Side-chain replacements in a minibinder against a DUF4145 domain-containing protein

The target, a DUF4145 domain-containing protein from the Telluria group: MGGMRPDLLPDQQWKLMLGSFIHEFSRLEAHVFILCARSIGTDDTRKLTFGKRLDRIKASLKQQSPANSEGMLGLLREARGLAEFRNGLLHNTAFHGMGGSAPQMEEMEARLQQLELLLDALALA

The starting binder, 66 residues long: MKIIAARQTPNGVPLLIAFGDDVYFILVRYDGEIESLGYDLDDVPDEVISRATSYFKENKIEPIRR

Co-folded model of the target and the binder:
């Protein structure tokens, strides 16, 4: 069930991976919203960007110092990195699929796997 | 140090491993080969690599190969 289909055109394969990433990133946004809202409430969370929501979750973790928080700061750093990747990806979409995008496809696959693992880790909260 | 997420896929088992304040994304292939997802493997602590390598023994994971 991988993203590699020898019979797909490169542009079709890339679009499949892009759609999957955007869909899964929306799930990450939902988890981050919920975590932030637990700290400052839904109305205040709605006023914040994704990055600022991550900042509030980080501050809450430092104040509480929970015993089961190993790696949580790292998860928040990786979530921010995935957001930066998404932003760069959307700005550069016109250049993908033009024969020189093989490193971008490999990176897309890696980032999607990272995102799926990150979602699994946050669901265990 | 803790494995905080794992998936079984046809190509292997991607792991998310917490070590201190950091997390590491490691793919363990079913032939035992280790890859770092998005990092240079030389930047991954030996403790994390050892934990990933022992994952199959500890969890008795059966390879999914077709």
């Amino acid at each position: 069930m991988g993203g590699m289909r020898p019979d797909l055109l490169p542009d079709q394969q890339w679009k499949l991976m892009l759609g999957s990433f955007i869909h899964e990133f929306s799930r990450l946004e939902a988890h981050v919203f919920i975590l932030c809202a637990r700290s400052i409430g839904t109305d205040d969370t709605r006023k914040l960007t994704f990055g600022k929501r991550l900042d509030r979750i980080k501050a809450s973790l430092k104040q509480q110092s929970p015993a089961n928080s190993e790696g949580m700061l790292g998860l928040l750093r990786e979530a921010r990195g995935l957001a930066e990747f998404r932003n760069g990806l959307l700005h550069n979409t016109a250049f993908h699929g033009m024969g020189g995008s093989a490193p971008q496809m490999e990176e897309m696959e890696a980032r999607l796997q990272q995102l799926e693992l990150l979602l699994d880790a946050l669901a265990l909260a | 140090m803790k494995i905080i997420a794992a998936r079984q896929t046809p190509n292997g088992v991607p792991l998310l491993i917490a070590f201190g304040d950091d997390v590491y994304f490691i793919l363990v292939r079913y032939d035992g080969e280790i890859e770092s997802l998005g990092y240079d493997l030389d930047d991954v602590p030996d403790e994390v690599i050892s934990r990933a390598t022992s994952y199959f023994k500890e969890n008795k994971i059966e390879p999914i190969r077709r």

The site comprised two helical stretches of the target, Leu73 to Glu78 and Ala110 to Leu124, plus the loop residues Glu70 and Gly71. It offered hydrophobic surface at Leu75 and Leu117, bordered by charged residues such as Arg77, Glu78 and Asp120. The binder met it with three strands and nearby loops. Every structure and binding verdict here came from computation, not experiment. Each candidate was made from, and compared with, the best design so far, called the working design.

The G20N variant probably bound less strongly. In a binder loop, Gly20 had made backbone hydrogen bonds to the target's Glu70 and Gly71. Asn20 held no steady contact, and neighbouring links to Glu70 and Gly74 disappeared too. The close approach may have depended on glycine's small size and flexible backbone.

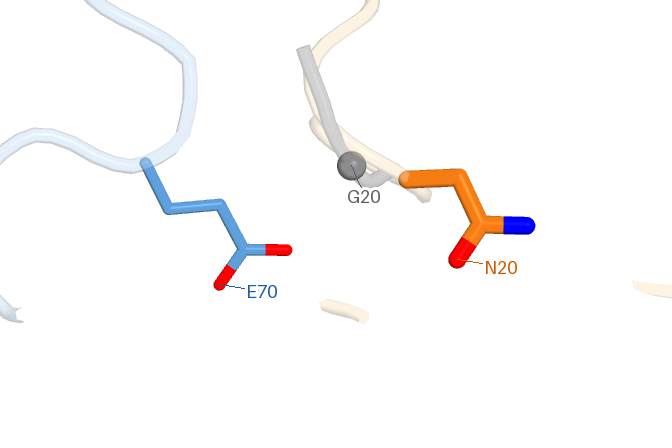
G20N near the target's Glu70, with the old side chain gray, the new one orange and target residues blue. The close-ups each come from a single predicted structure, whose polar contacts are dashed; a bond that most other predictions lack is treated as absent in the text.

In the presence of L37I/D46E, predicted binding fell sharply. The binder's loop residue Leu37 had rested against the target's Gln113 and hydrogen-bonded through its backbone to Gln114, while Asp46, in a binder helix, had no steady contact. The candidate could not be placed reliably, and neither replacement could be singled out.

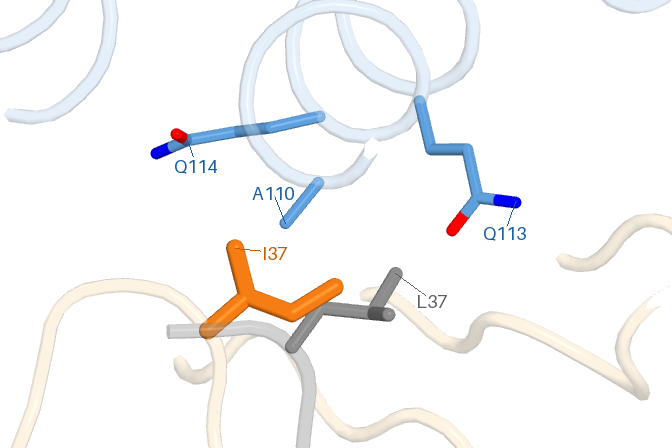
L37I beside the target's Ala110, Gln113 and Gln114.

D21E/D22K left a weaker binder in the prediction. The binder's Asp21 had shared a backbone hydrogen bond with the target's Gly74, and Asp22 had formed a salt bridge with Arg77. No dependable arrangement emerged. Lysine facing arginine would turn attraction into repulsion, a plausible cause that this pair could not prove.

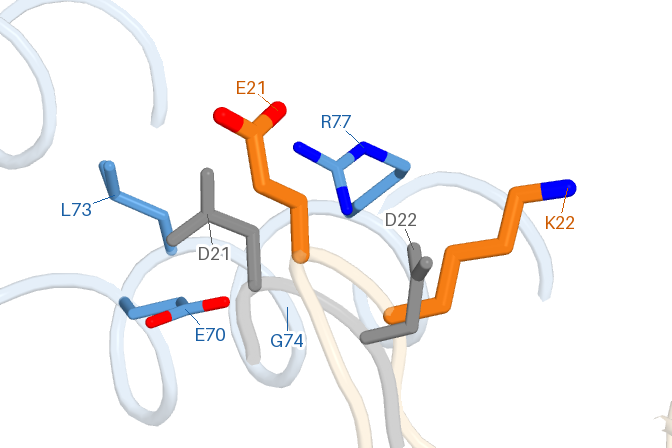
D21E/D22K with the target's Glu70, Leu73, Gly74 and Arg77.

The A5Q variant was predicted to bind far less strongly. Ala5, on the binder's first strand, had sat against the target's Leu117. With glutamine, the position of the binder became uncertain, perhaps because a long polar side chain did not fit where a methyl group had.

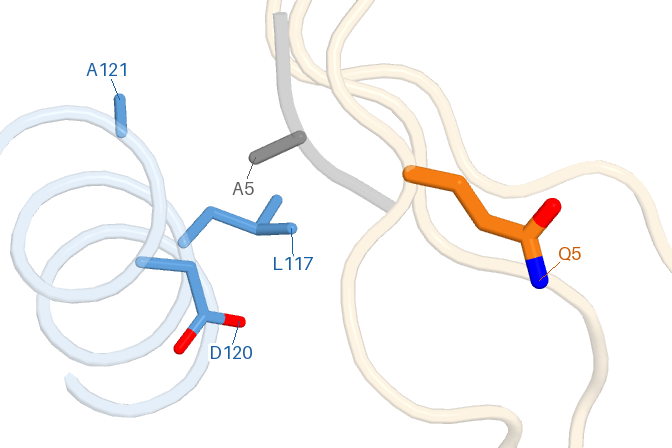
A5Q laid onto the earlier design's pose, near the target's Leu117, Asp120 and Ala121.

With L16V, modelled binding appeared diminished. From the binder's second strand, Leu16 had spanned the target's Leu75 and Leu117, one on each helix. The shorter valine reached only Leu117, and a new contact between the binder's Phe25 and the target's Leu118 evidently did not compensate.

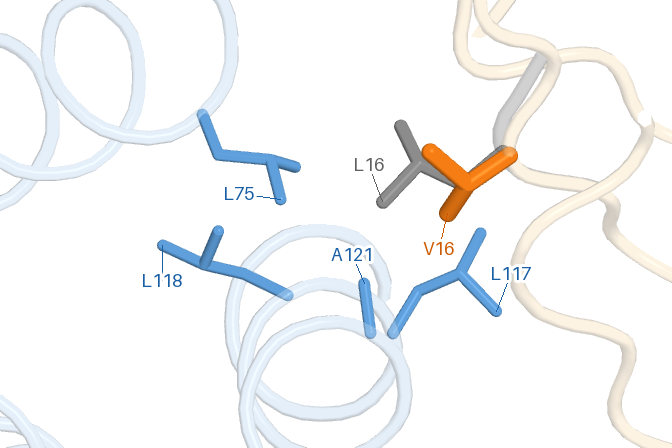
L16V among the target's Leu75, Leu117, Leu118 and Ala121.

P14N/D21E made for a stronger predicted binder, and became the working design. Asn14, on the binder's second strand, lay against the target's Leu117 as proline had, and Glu21 kept the backbone bond to Gly74. These unchanged contacts explained neither the gain nor which replacement supplied it. Since Glu21 was acceptable here, D22K became the likelier cause of the D21E/D22K result.

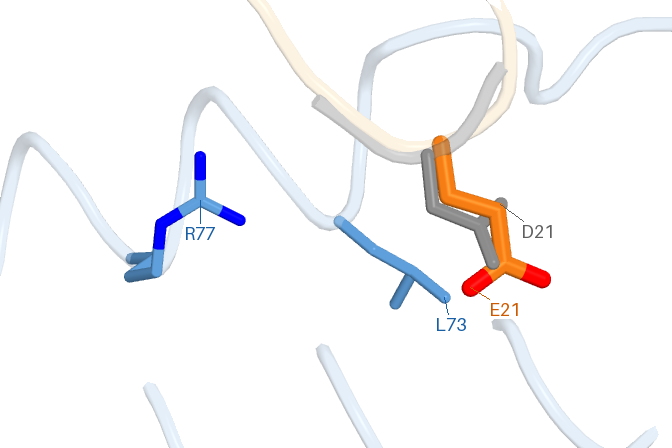
D21E beside the target's Leu73 and Arg77.

The R7Y variant probably bound much less strongly. Arg7, on the binder's first strand, had lain along the target's Glu116 and formed a salt bridge with Asp120. Tyrosine gave no trustworthy model of the complex. A neutral, bulky ring was presumably a poor match for this acidic patch.

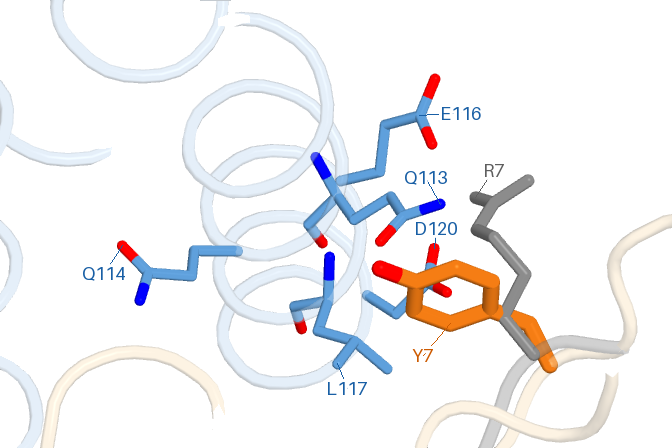
R7Y laid onto the earlier design's pose, near the target's Glu116, Leu117 and Asp120.

In the presence of V23Q, computed binding appeared reduced. Val23, on the binder's third strand, had covered the target's Gly71, Gly74 and Leu75. Glutamine hydrogen-bonded to the backbone of Gly71 and Leu75, but the binder's Ile4 and Leu16 both lost Leu75, and its Glu21 let go of Gly74 and approached the like-charged Glu70. The new bonds seemingly cost more in fit than they returned.

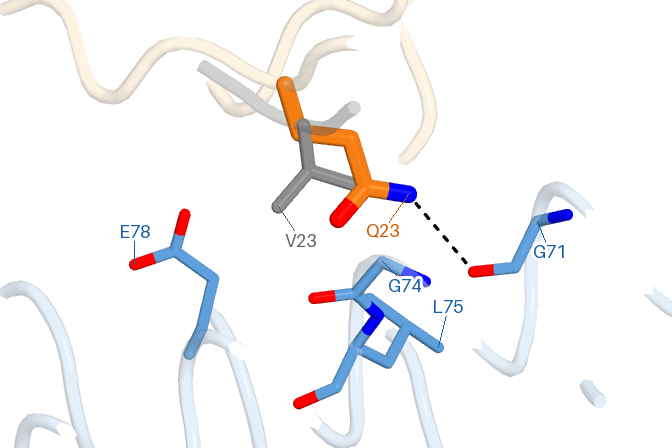
V23Q facing the target's Gly71, Gly74, Leu75 and Glu78.

I4L left the binder stronger by prediction, and was carried forward. Ile4, on the first strand, had touched the target's Leu75 and Ala121. Leucine kept only Leu75, while the adjacent Ala5 gained contact with the target's Asp120. Moving the side-chain branch outward may have let the strand settle better.

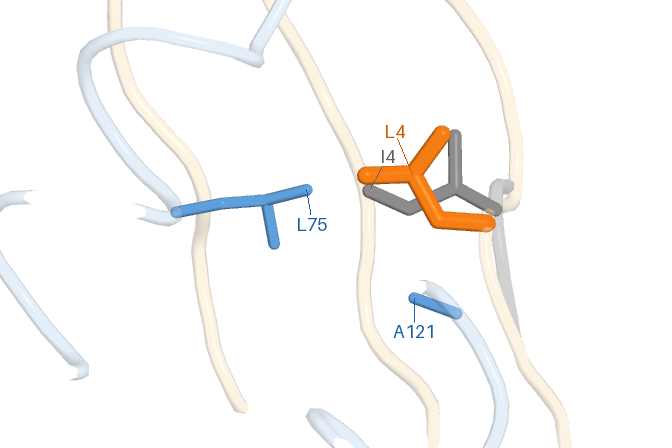
I4L beside the target's Leu75 and Ala121.

The R7T/L37Y variant was expected to bind far less strongly. The binder's Thr7 traded the salt bridge to the target's Asp120 for a hydrogen bond and lost Glu116. Tyr37 spread over Ala110, Gln113 and Gln114 but lacked the backbone bond to Gln114 that Leu37 had made. Either change could have been responsible.

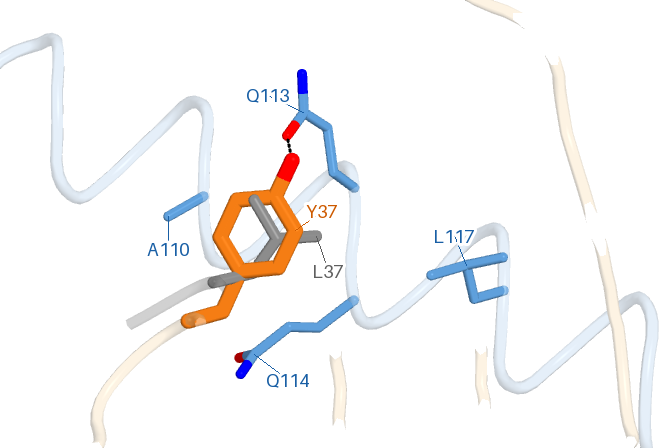
L37Y against the target's Ala110, Gln113, Gln114 and Leu117.

With L37I alone, predicted binding was greatly enhanced, and this candidate became the working design. Leu37 had by then retained only its backbone bond to the target's Gln114. Isoleucine kept that bond and added contacts with Ala110 and Gln113, while the binder's Tyr39 settled against Glu78. Its branching near the backbone apparently suited this loop. Suspicion for the L37I/D46E result thus shifted to D46E, although the rest of the binder had changed in between.

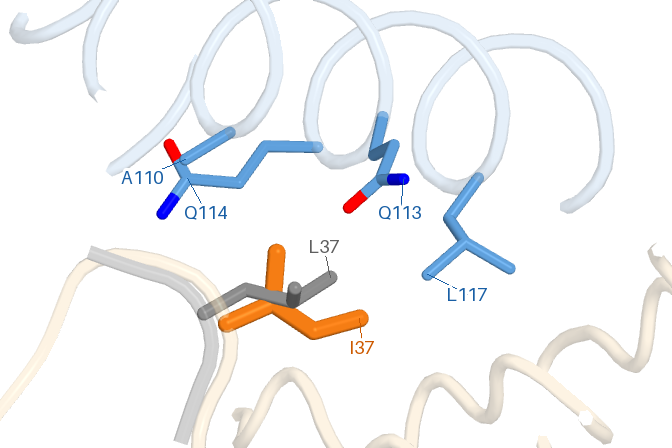
L37I against the target's Ala110, Gln113, Gln114 and Leu117.

L16I/V23A produced a much weaker binder in the model. Both binder positions kept their partners: the target's Leu75 and Leu117 for Ile16, and Gly71, Gly74 and Leu75 for Ala23. Elsewhere, however, Gly20 lost its bond to Glu70, and Ile37 lost Ala110 and Gln113. Reshaping the centre may have shifted both edges, though the two replacements could not be separated.

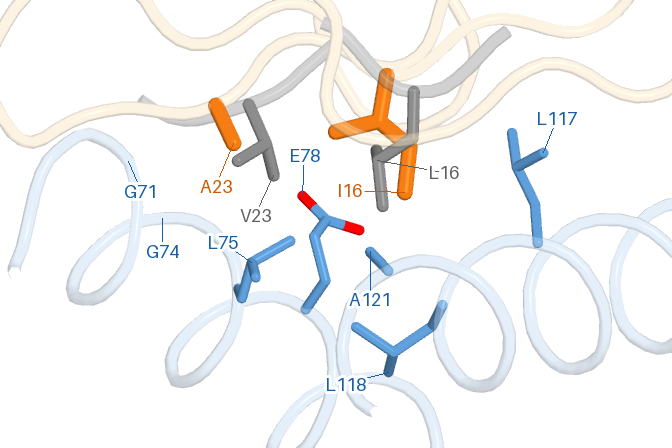
L16I/V23A with target residues including Gly71, Gly74, Leu75 and Leu117.

The R7E variant probably bound far less strongly. The binder's Arg7 had paired with the target's Asp120, and with glutamate no reliable complex was obtained. A negative charge beside both Asp120 and Glu116 would be expected to repel them.

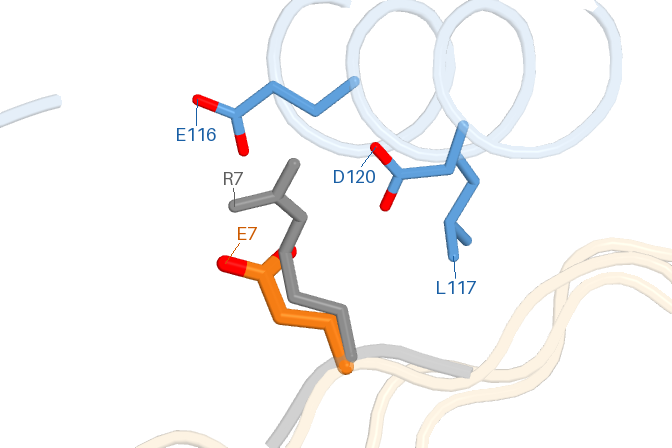
R7E laid onto the earlier design's pose, near the target's Glu116, Leu117 and Asp120.

In the presence of N11K/V23M, predicted binding was about unchanged, and the working design stayed. In a binder loop, Lys11 formed a salt bridge with the target's Glu109, where asparagine had made no lasting contact. Met23 kept Gly71 and Gly74 but exchanged Leu75 for Glu78. The binder's Leu16 also lost Leu75, and contacts around the target's Glu70 were rearranged. Gains and losses may have cancelled.

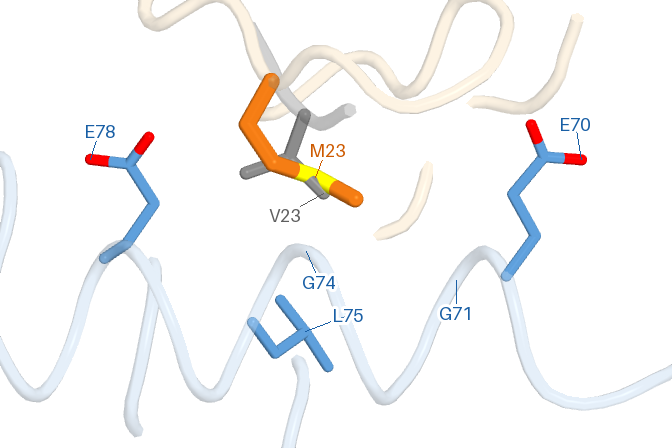
V23M near the target's Glu70, Gly71, Gly74, Leu75 and Glu78.

N14D left a far weaker predicted binder. Aspartate still touched the target's Leu117, but the binder's Ile37 lost its backbone bond to Gln114, and Tyr39 lost Glu78 altogether. Proline and asparagine were both neutral, so the likely trouble was a negative charge against a hydrophobic residue on an already acidic helix.

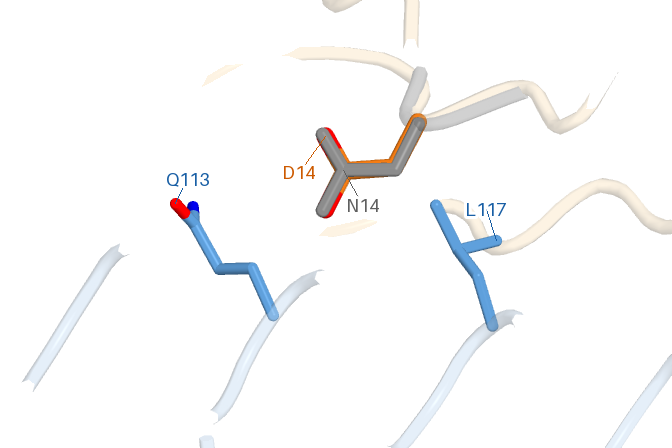
N14D beside the target's Gln113 and Leu117.

The R7K variant probably bound about as strongly, and was not adopted. The binder's Lys7 only grazed the target's Glu116, Leu117 and Asp120, without arginine's salt bridge. Set beside the tyrosine and glutamate results, this suggested that a flexible, positive side chain mattered more than that particular bridge.

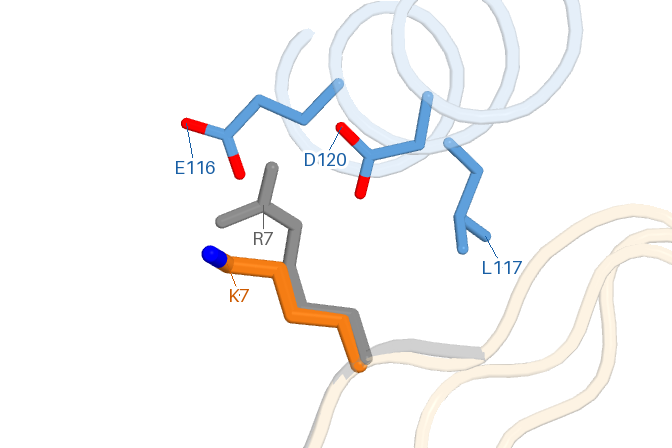
R7K near the target's Glu116, Leu117 and Asp120.

With Y24H, computed binding appeared essentially unaffected, so Tyr24 remained. Neither ring at this position on the binder's third strand made steady contact with the target, consistent with a side chain pointing away from the interface.

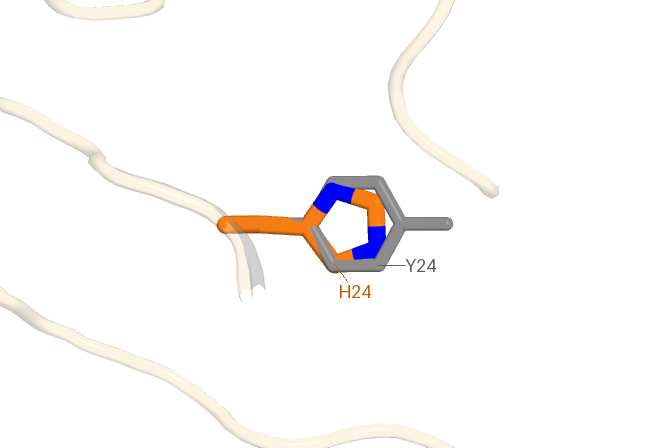
Y24H, with no target residue close enough to be drawn.

The best design overall carried I4L/P14N/D21E/L37I. It was predicted to bind far more strongly than the starting binder, with a confidently modelled interface.

Its sequence: MKILAARQTPNGVNLLIAFGEDVYFILVRYDGEIESIGYDLDDVPDEVISRATSYFKENKIEPIRR

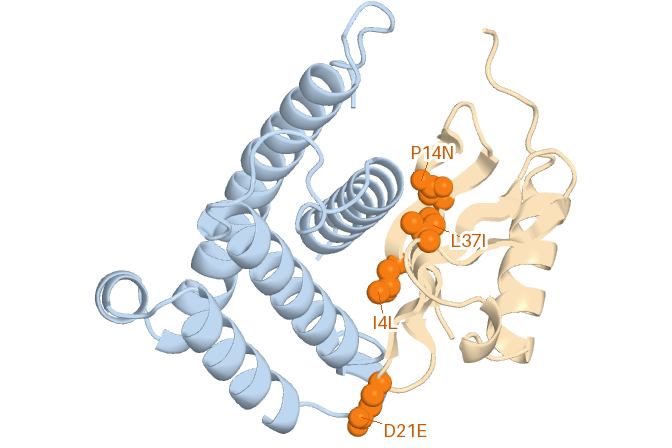
The final complex, with the target pale blue, the binder pale orange and side chains that differ from the start as orange spheres.

Against this target, the predictions favored a closely fitted hydrophobic centre over Leu75 and Leu117: leucine at binder positions 4 and 16, a small alanine at 5 and valine at 23, alongside the untested Phe25. At one edge they favored Gly20, whose backbone bonded to the target's Glu70 and Gly71, and an acidic residue at 22 facing Arg77. Elsewhere they favored arginine or lysine at 7 near the target's Asp120, a neutral residue at 14, and isoleucine at 37 against Ala110, Gln113 and Gln114, with Tyr39 bonded to Glu78. Asn14 and Glu21 earned their place only as a pair.

The predictions disfavored negative charge at binder positions 7 and 14, tyrosine at 7, glutamine at 5 or 23, asparagine at 20 and the shorter valine at 16. New hydrogen bonds or contacts were not enough when the surrounding fit loosened.